# Nanobody substitutions against a putative glutathione-dependent formaldehyde-activating enzyme

The surface covered by this nanobody combined hydrophobic side chains and cysteines, many of them on strands, with neighboring loops bearing aspartates and an arginine. It belonged to the target, a putative glutathione-dependent formaldehyde-activating enzyme from bacteria. All structures and binding effects described here were computed, and none was measured in a laboratory.

Target sequence: MHRGSCLCGAVTFSIEAELTDPLACHCKQCRQQSGHFFAAIHAPKDAVTFACQDGLTWYRASDLAARGFCRECGSTLFWRADDGDGIAVALASLDRPTGVSLGRHVWVNGKGDYYDIADGLPQHEGFGE

Starting nanobody: QVQLVESGGALVQPGGSLRLSCAASGFTVSKSMVRWYRQAPGKEREWVATISWRSGYTAYEDSVKGRFTISRDDARNTVYLQMNSLKPEDTAVYYCAKVRAIAFGGPEILSWGQGTQVTVSS

Structure prediction before any mutation:
Amino acid sequence: MHRGSCLCGAVTFSIEAELTDPLACHCKQCRQQSGHFFAAIHAPKDAVTFACQDGLTWYRASDLAARGFCRECGSTLFWRADDGDGIAVALASLDRPTGVSLGRHVWVNGKGDYYDIADGLPQHEGFGE
Amino acid sequence: QVQLVESGGALVQPGGSLRLSCAASGFTVSKSMVRWYRQAPGKEREWVATISWRSGYTAYEDSVKGRFTISRDDARNTVYLQMNSLKPEDTAVYYCAKVRAIAFGGPEILSWGQGTQVTVSS
């Protein structure tokens, strides 16, 4: 079981599943909302249980998906497609130890020009796979 | 086998209305994201409207907002596009598509229909 929260605690949750596919997303929307690349894992939607969701707000940056954040403190927490049973969860929102390390970079075609990726991990222009 | 079959395309006068149908088989429209696209002569295929299974969320390209309405009939496994106040600029082949979001990004097209011709002319 993994526990996580936003900065202020108005969104607090647990994940009862293995954390899969730890990645960094460099697309423009992820960079705009999070302030840098969005480092995330994937889990089943039904594996996420909220202890508090008072601050949880969903913003629809596209017709395909919604982005979850805390309206009180601004923490970027989730990305969720409308179709499907998975959810992406911000790695930064999880308490240590997570047991994972970033494995790849996705949407590198949207990367900001103000940094380099130098960790030697696989880079994909889109999502990959 | 996933299939999408469009129908209802016709020749209409400007200001007229049409309803397009997208009959689906091999998947359930109430559990999927379905989009309408259109392709005018000499142009790329462009997104028109989306319906998703969660809460019936709908979205529209700016030039059709207020004129077009996407809906579905779960019992008939069919998605509709009601087109009102049609303009010559709406002349195109209209396609429905089953899509999914690629994580953090744009759509992956899982299946296309064959298309139905809509012509708006006086």

Residues were numbered sequentially along each chain, without an antibody numbering scheme. Each candidate was built from, and compared with, the best design so far.

## 1. M33H and G105V

The binder's Met33, in CDR1, rested against target Leu64 and Asp83, while its Gly105, in CDR3, only grazed target Leu64, Trp79 and Trp107. Together, M33H and G105V were computed to be unfavorable, and the starting design stayed. The candidate had no reliable modeled position on the target, so neither substitution could be singled out.

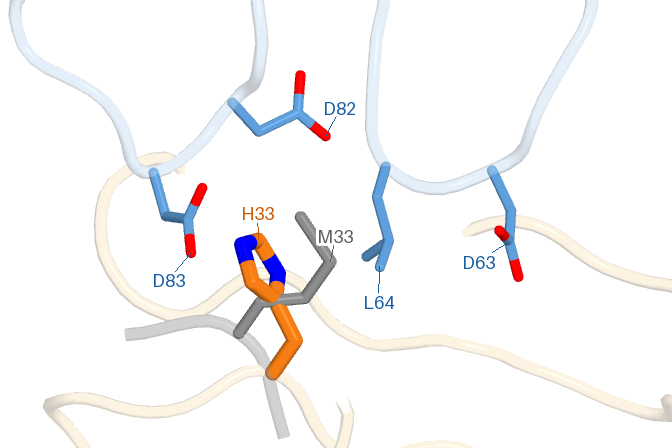
M33H near target Asp63, Leu64, Asp82 and Asp83, with the old side chain gray, the new one orange and target residues blue. Here and below, any dashes link polar atoms that lie close in one sampled model; the discussion ignores those that don't recur across predictions.

## 2. R100Y

R100Y replaced a CDR3 arginine that made only marginal contact with target Asp83. The predicted effect was strongly negative, and arginine was retained. No dependable complex emerged. A positive charge may have suited the acidic target loop, or the arginine may have supported the shape of CDR3, but its direct contact did not explain so large a loss.

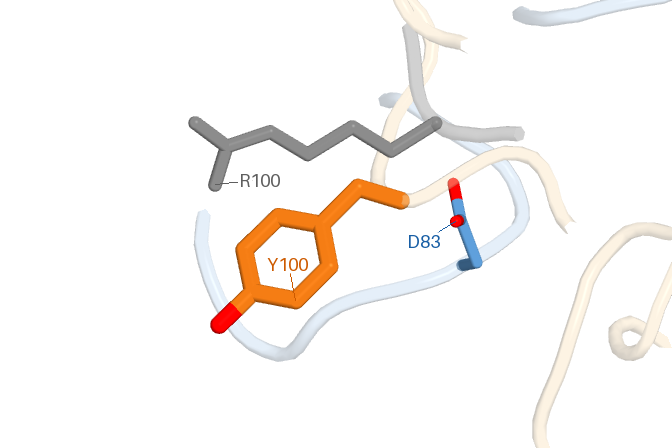
R100Y beside target Asp83, with the variant laid onto the earlier design's pose.

## 3. A103P

Before A103P, this CDR3 alanine lay against target Trp79 and Phe127 and made a backbone hydrogen bond to target Trp107. The substitution was computed to be favorable and was carried forward.

Proline preserved the hydrogen bond and the Phe127 contact, though not the packing against Trp79, and binder Met33 gained contact with target Asp82. Because proline restricts backbone rotation, it may have held CDR3 in a shape suited to this aromatic surface.

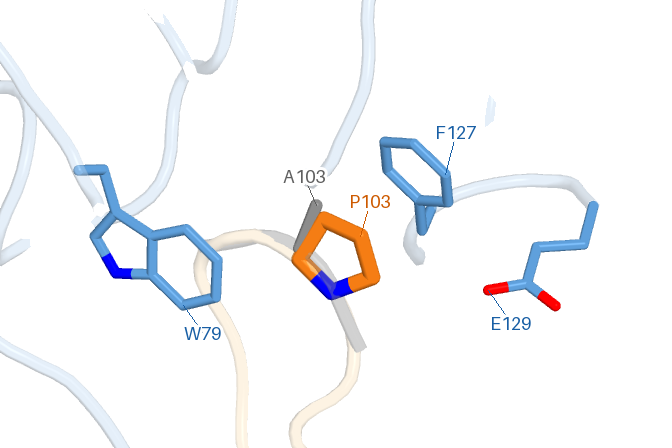
A103P with target Trp79, Phe127 and Glu129.

## 4. Y57N and G106R

This candidate paired Y57N in CDR2 with G106R in CDR3. The tyrosine had hydrogen-bonded to target Arg60 and leaned on both it and Asp63, while the glycine had brushed target Leu64. The pair was computed to be strongly unfavorable and was dropped. With no trustworthy binding geometry, the loss of an aromatic ring could not be separated from the addition of a long, charged side chain.

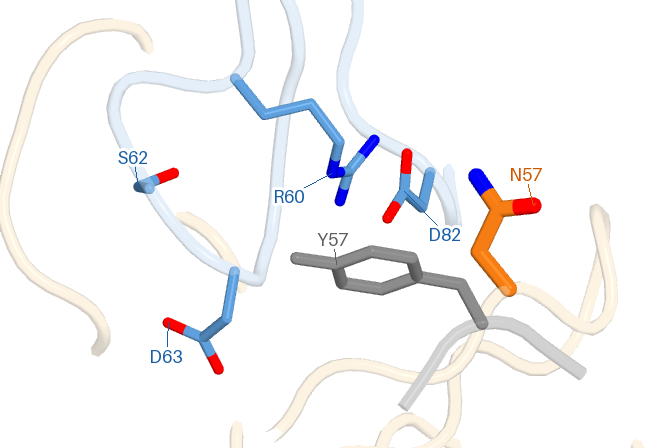
Y57N with target Arg60, Ser62, Asp63 and Asp82.

## 5. Y57H

Y57H changed only the binder tyrosine that contacted target Arg60 and Asp63. The predicted effect was neutral, so tyrosine stayed. Histidine still hydrogen-bonded to Arg60 and lay against it, but no longer packed against Asp63. A smaller polar ring apparently did the job about equally well.

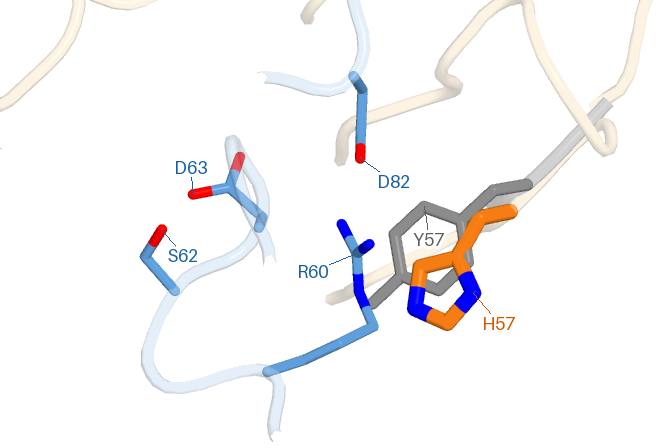
Y57H near target Arg60, Ser62, Asp63 and Asp82.

## 6. A101R

The binder's Ala101, in CDR3, sat against target Leu64 and Trp79 and made a backbone hydrogen bond to target Asp83. For A101R the predicted effect was strongly negative, and alanine was kept. The variant could not be placed with confidence. A hydrophobic spot that fitted a methyl group probably had no room for arginine and offered a poor environment for its charge.

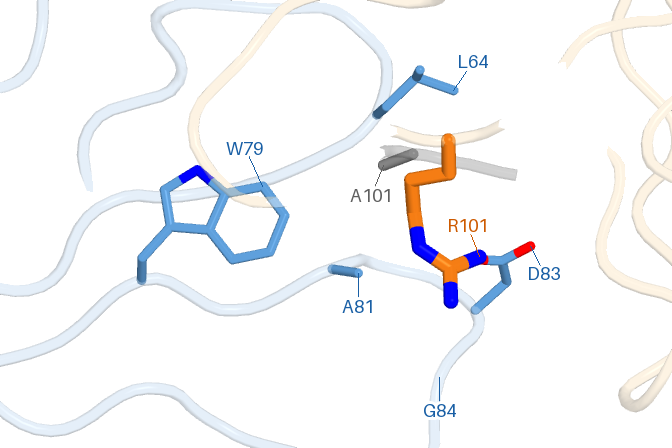
A101R among target Leu64, Trp79, Ala81, Asp83 and Gly84.

## 7. M33S and P107D

M33S shortened the CDR1 side chain that touched target Leu64, Asp82 and Asp83, and P107D replaced a CDR3 proline resting on target Leu64. The combination was computed to be favorable, and both substitutions joined A103P in the best design so far.

Binder Ser33 made a backbone hydrogen bond to target Asp83. Binder Asp107 kept the Leu64 contact, although it came near the like charge of target Asp63. Elsewhere, binder Arg54 formed a salt bridge with target Asp85, and binder Val99 and Pro103 settled against target Leu64 and Trp79, respectively. Less bulk at position 33 may have let the loops seat more closely, but the gain could not be assigned to either substitution alone.

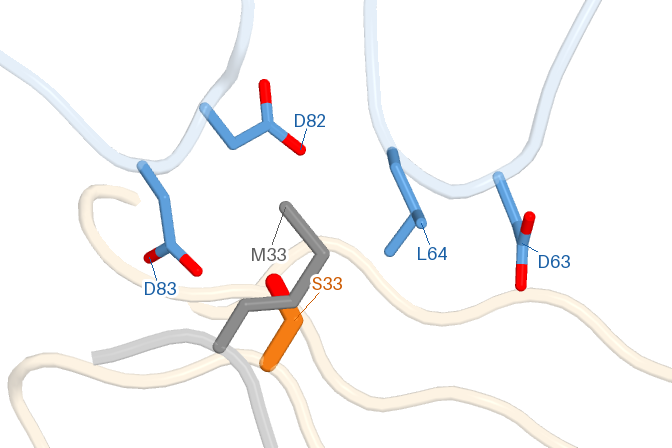
M33S with target Asp63, Leu64, Asp82 and Asp83.

## 8. S33Y

S33Y put a large ring in place of the CDR1 serine that hydrogen-bonded to target Asp83. Its predicted effect was negative, and serine remained.

Tyrosine hydrogen-bonded to the backbone of target Leu64, Asp82 and Asp83 and packed against Leu64 and Asp83. However, binder Ser52 lost its packing against target Asp82, and binder Val99 and Asp107 lost theirs against Leu64. The ring seemed to make its contacts at the expense of its neighbors.

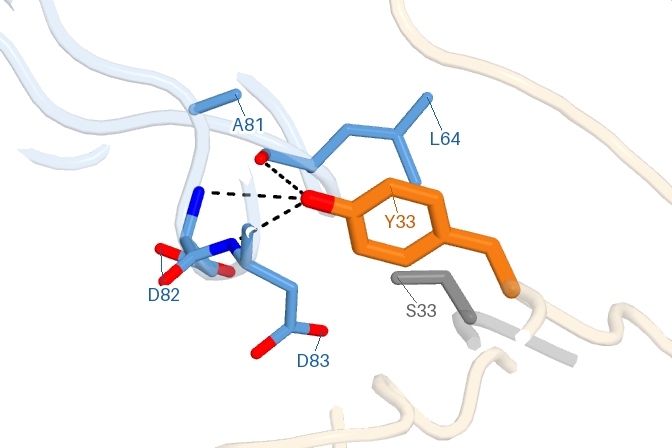
S33Y beside target Leu64, Ala81, Asp82 and Asp83.

## 9. F104V

The binder's Phe104, in CDR3, occupied a pocket lined by target Leu23, Cys25, Cys30, Phe38, Trp79, Ala88 and Phe127, with a backbone hydrogen bond to target Arg67. F104V was computed to be unfavorable and was not kept.

Valine retained that bond and added a backbone hydrogen bond to target Trp79, but it no longer reached Leu23, Ala88 or Phe127. The shorter side chain probably left the hydrophobic pocket partly empty.

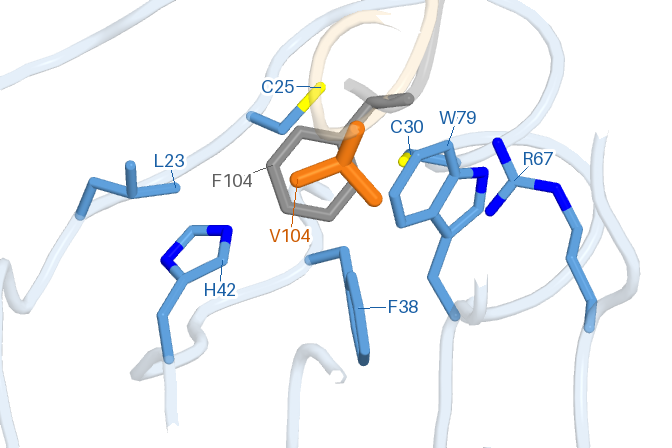
F104V among target Leu23, Cys25, Cys30, Phe38, His42, Arg67 and Trp79.

## 10. K31N and T50N

K31N altered a CDR1 lysine with no persistent target contact, and T50N altered a CDR2 threonine that touched and hydrogen-bonded to target Asp63. Their joint predicted effect was strongly negative, and neither was carried forward. No reliable complex was obtained. Disturbed bonding around Asp63 was a plausible cause, although losing the lysine's charge could also have mattered.

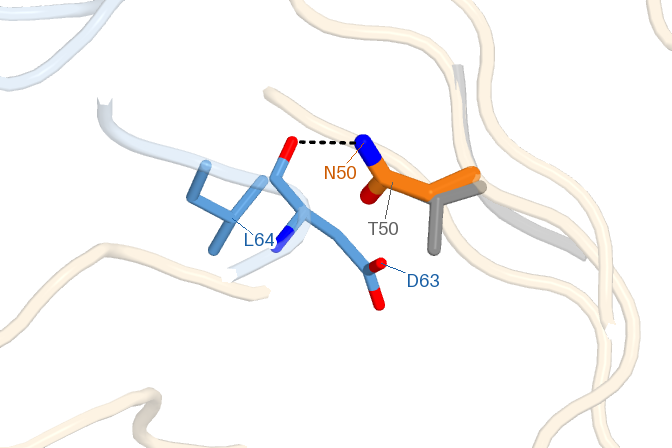
T50N next to target Asp63 and Leu64.

## 11. W53G

W53G removed the side chain of a CDR2 tryptophan that lay against target Asp83. This was computed to be favorable, and the candidate became the best design so far.

Glycine only skimmed target Asp82 and Asp83, but the adjacent binder Ser52 gained a hydrogen bond to the backbone of target Asp63. A bulky ring may have been a poor partner for the acidic loop, and removing it, or freeing the backbone, may have let CDR2 settle better.

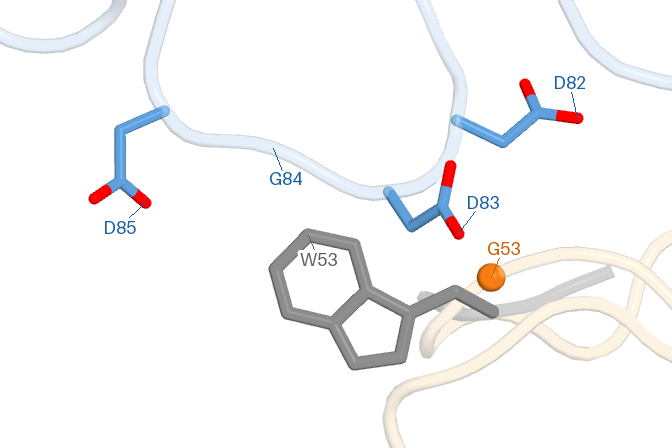
W53G with target Asp82, Asp83, Gly84 and Asp85.

## 12. Y57F

In the best design so far, binder Tyr57 leaned on target Arg60 and Asp63 without its earlier hydrogen bond. Removing its hydroxyl through Y57F was computed to be neutral, and tyrosine stayed. Phenylalanine made the same contacts, suggesting that the ring mattered more than the hydroxyl.

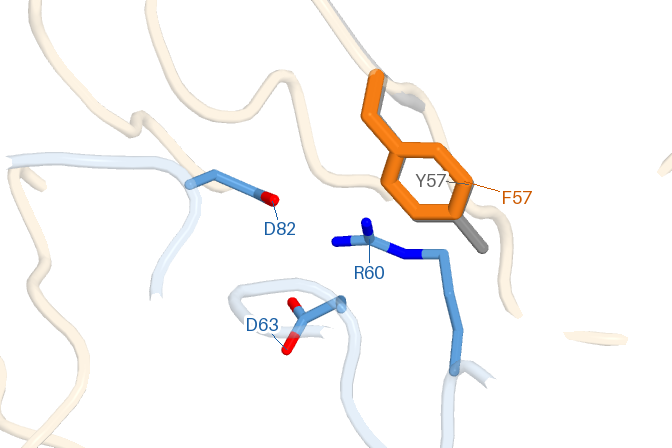
Y57F beside target Arg60, Asp63 and Asp82.

## 13. G105Y

G105Y added a ring where a CDR3 glycine had made glancing contact with target Cys27 and Trp107. The predicted effect was negligible, so glycine was retained.

Tyrosine packed against target Cys27, Gln29 and Trp107, while binder Ser33 lost its hydrogen bond to target Asp83. The position evidently had room for bulk, and the gain and loss may have canceled out.

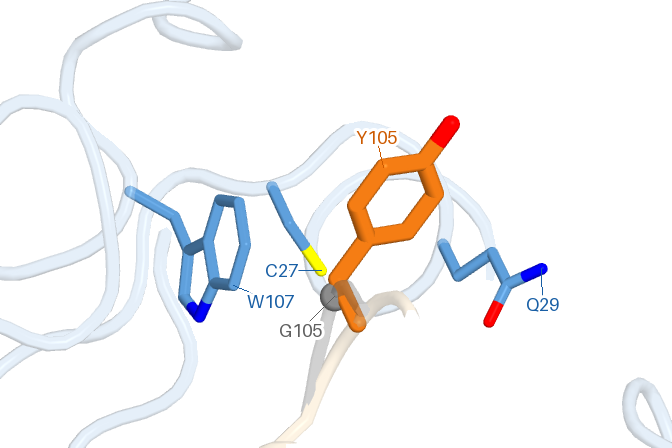
G105Y with target Cys27, Gln29 and Trp107.

## 14. P103Y

The binder's Pro103 contacted target Trp79 and Phe127 and held the backbone hydrogen bond to target Trp107. With P103Y the predicted effect was negative, leaving proline in place.

Tyrosine kept these interactions and also reached target His42 and Ala88. Next door, binder Phe104 gained a backbone hydrogen bond to target Trp79 but lost its packing against Phe127. The added contacts probably failed to make up for a less constrained loop and a shifted Phe104.

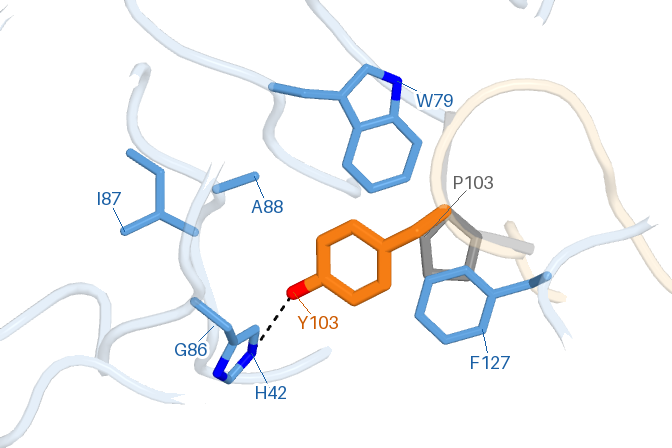
P103Y among target His42, Trp79, Gly86, Ile87, Ala88 and Phe127.

## 15. Y57R

Y57R exchanged the CDR2 ring lying on target Arg60 and Asp63 for a positively charged chain. The candidate was computed to be unfavorable and was set aside.

Arginine still touched Arg60, bringing like charges together. Binder Ser52 lost its hydrogen bonds to target Asp63 and Asp82, although binder Ser33 and Gly53 gained backbone hydrogen bonds to target Asp83. Repulsion was a likely cause, consistent with the tolerance for histidine and phenylalanine here.

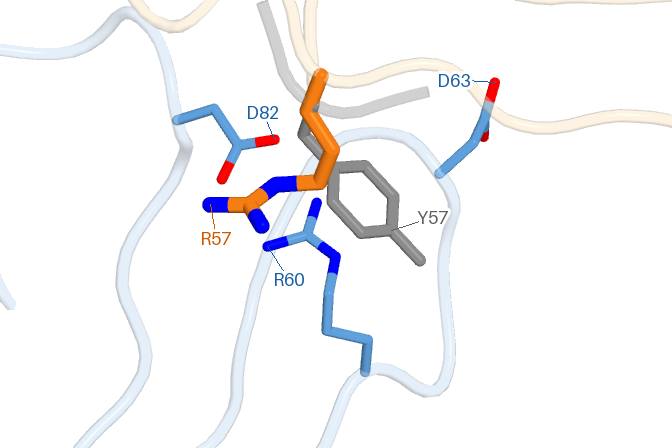
Y57R near target Arg60, Asp63 and Asp82.

## 16. G53Y

G53Y placed an aromatic side chain on the CDR2 glycine that lightly touched target Asp82 and Asp83. The predicted effect was negative, and glycine stayed.

Tyrosine lay against Asp83, as tryptophan had. Binder Ser52 lost its hydrogen bond to the backbone of target Asp63, and binder Arg54 came close to the like charge of target Lys45. This mirrored W53G and supported the inference that a large ring here hindered the seating of CDR2.

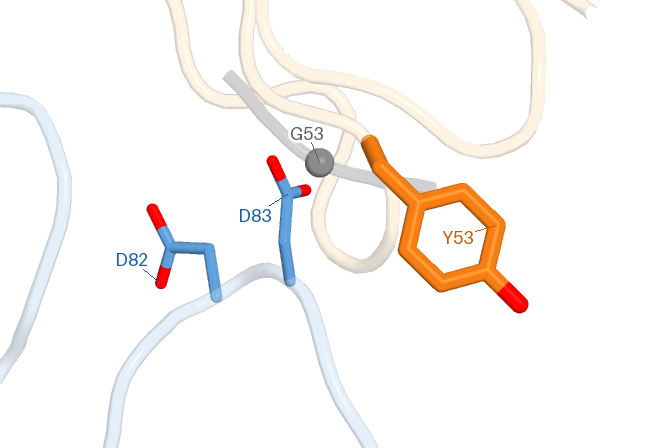
G53Y beside target Asp82 and Asp83.

## 17. G106A

G106A added a methyl group to a CDR3 glycine that just brushed target Trp107. It was computed to be unfavorable and was not adopted. Alanine made the same faint contact, so the interface offered no explanation. The loop may have needed a backbone conformation most accessible to glycine, which would also fit the result for the candidate containing G106R.

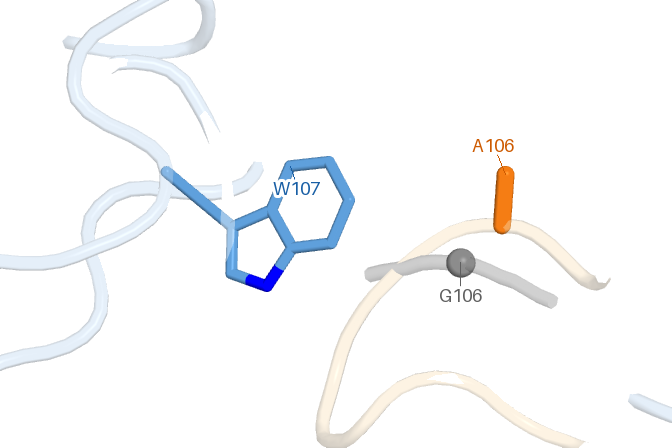
G106A next to target Trp107.

## The final design

Candidate 11 was the best overall. It carried M33S, W53G, A103P and P107D, and its predicted binding was far more favorable than that of the starting nanobody.

Final sequence: QVQLVESGGALVQPGGSLRLSCAASGFTVSKSSVRWYRQAPGKEREWVATISGRSGYTAYEDSVKGRFTISRDDARNTVYLQMNSLKPEDTAVYYCAKVRAIPFGGDEILSWGQGTQVTVSS

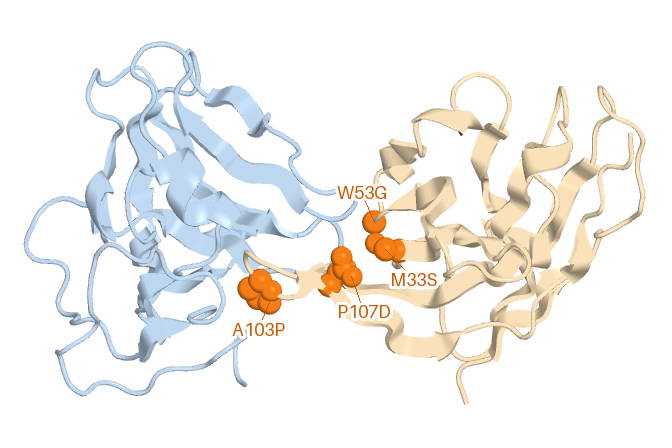
The final complex, with the target pale blue, the binder pale orange and the side chains that differ from the start as orange spheres.

## What the predictions favored

CDR3 carried the hydrophobic part of the interface. The predictions favored a small side chain at binder position 101, proline at 103 and a pocket-filling phenylalanine at 104, all gathered around target Trp79. Binder Ile102, which was never varied, covered target Trp107 and Phe127. Arg100 and Gly106 of the binder were preferred despite their sparse contacts, whereas position 105 accepted either glycine or tyrosine.

The polar part centered on the target's aspartates. Binder Arg35 formed a salt bridge with target Asp63, binder Thr50 and Ser52 hydrogen-bonded to the same residue, and Ser52 also bonded to target Asp82. None of these binder residues was tested alone. Facing target Asp83, the predictions favored small residues, with serine at binder position 33 and glycine at 53. Position 57 was served about equally by tyrosine, phenylalanine or histidine against target Arg60. Binder Asp107 arrived together with Ser33, so its own value remained unknown.

In the binder, the predictions argued against large rings at 33, 53 and 103, arginine at 57 or 101, a smaller side chain at 104, and replacement of Arg100 or Gly106. Added contacts at one position tended not to help when neighboring residues lost theirs.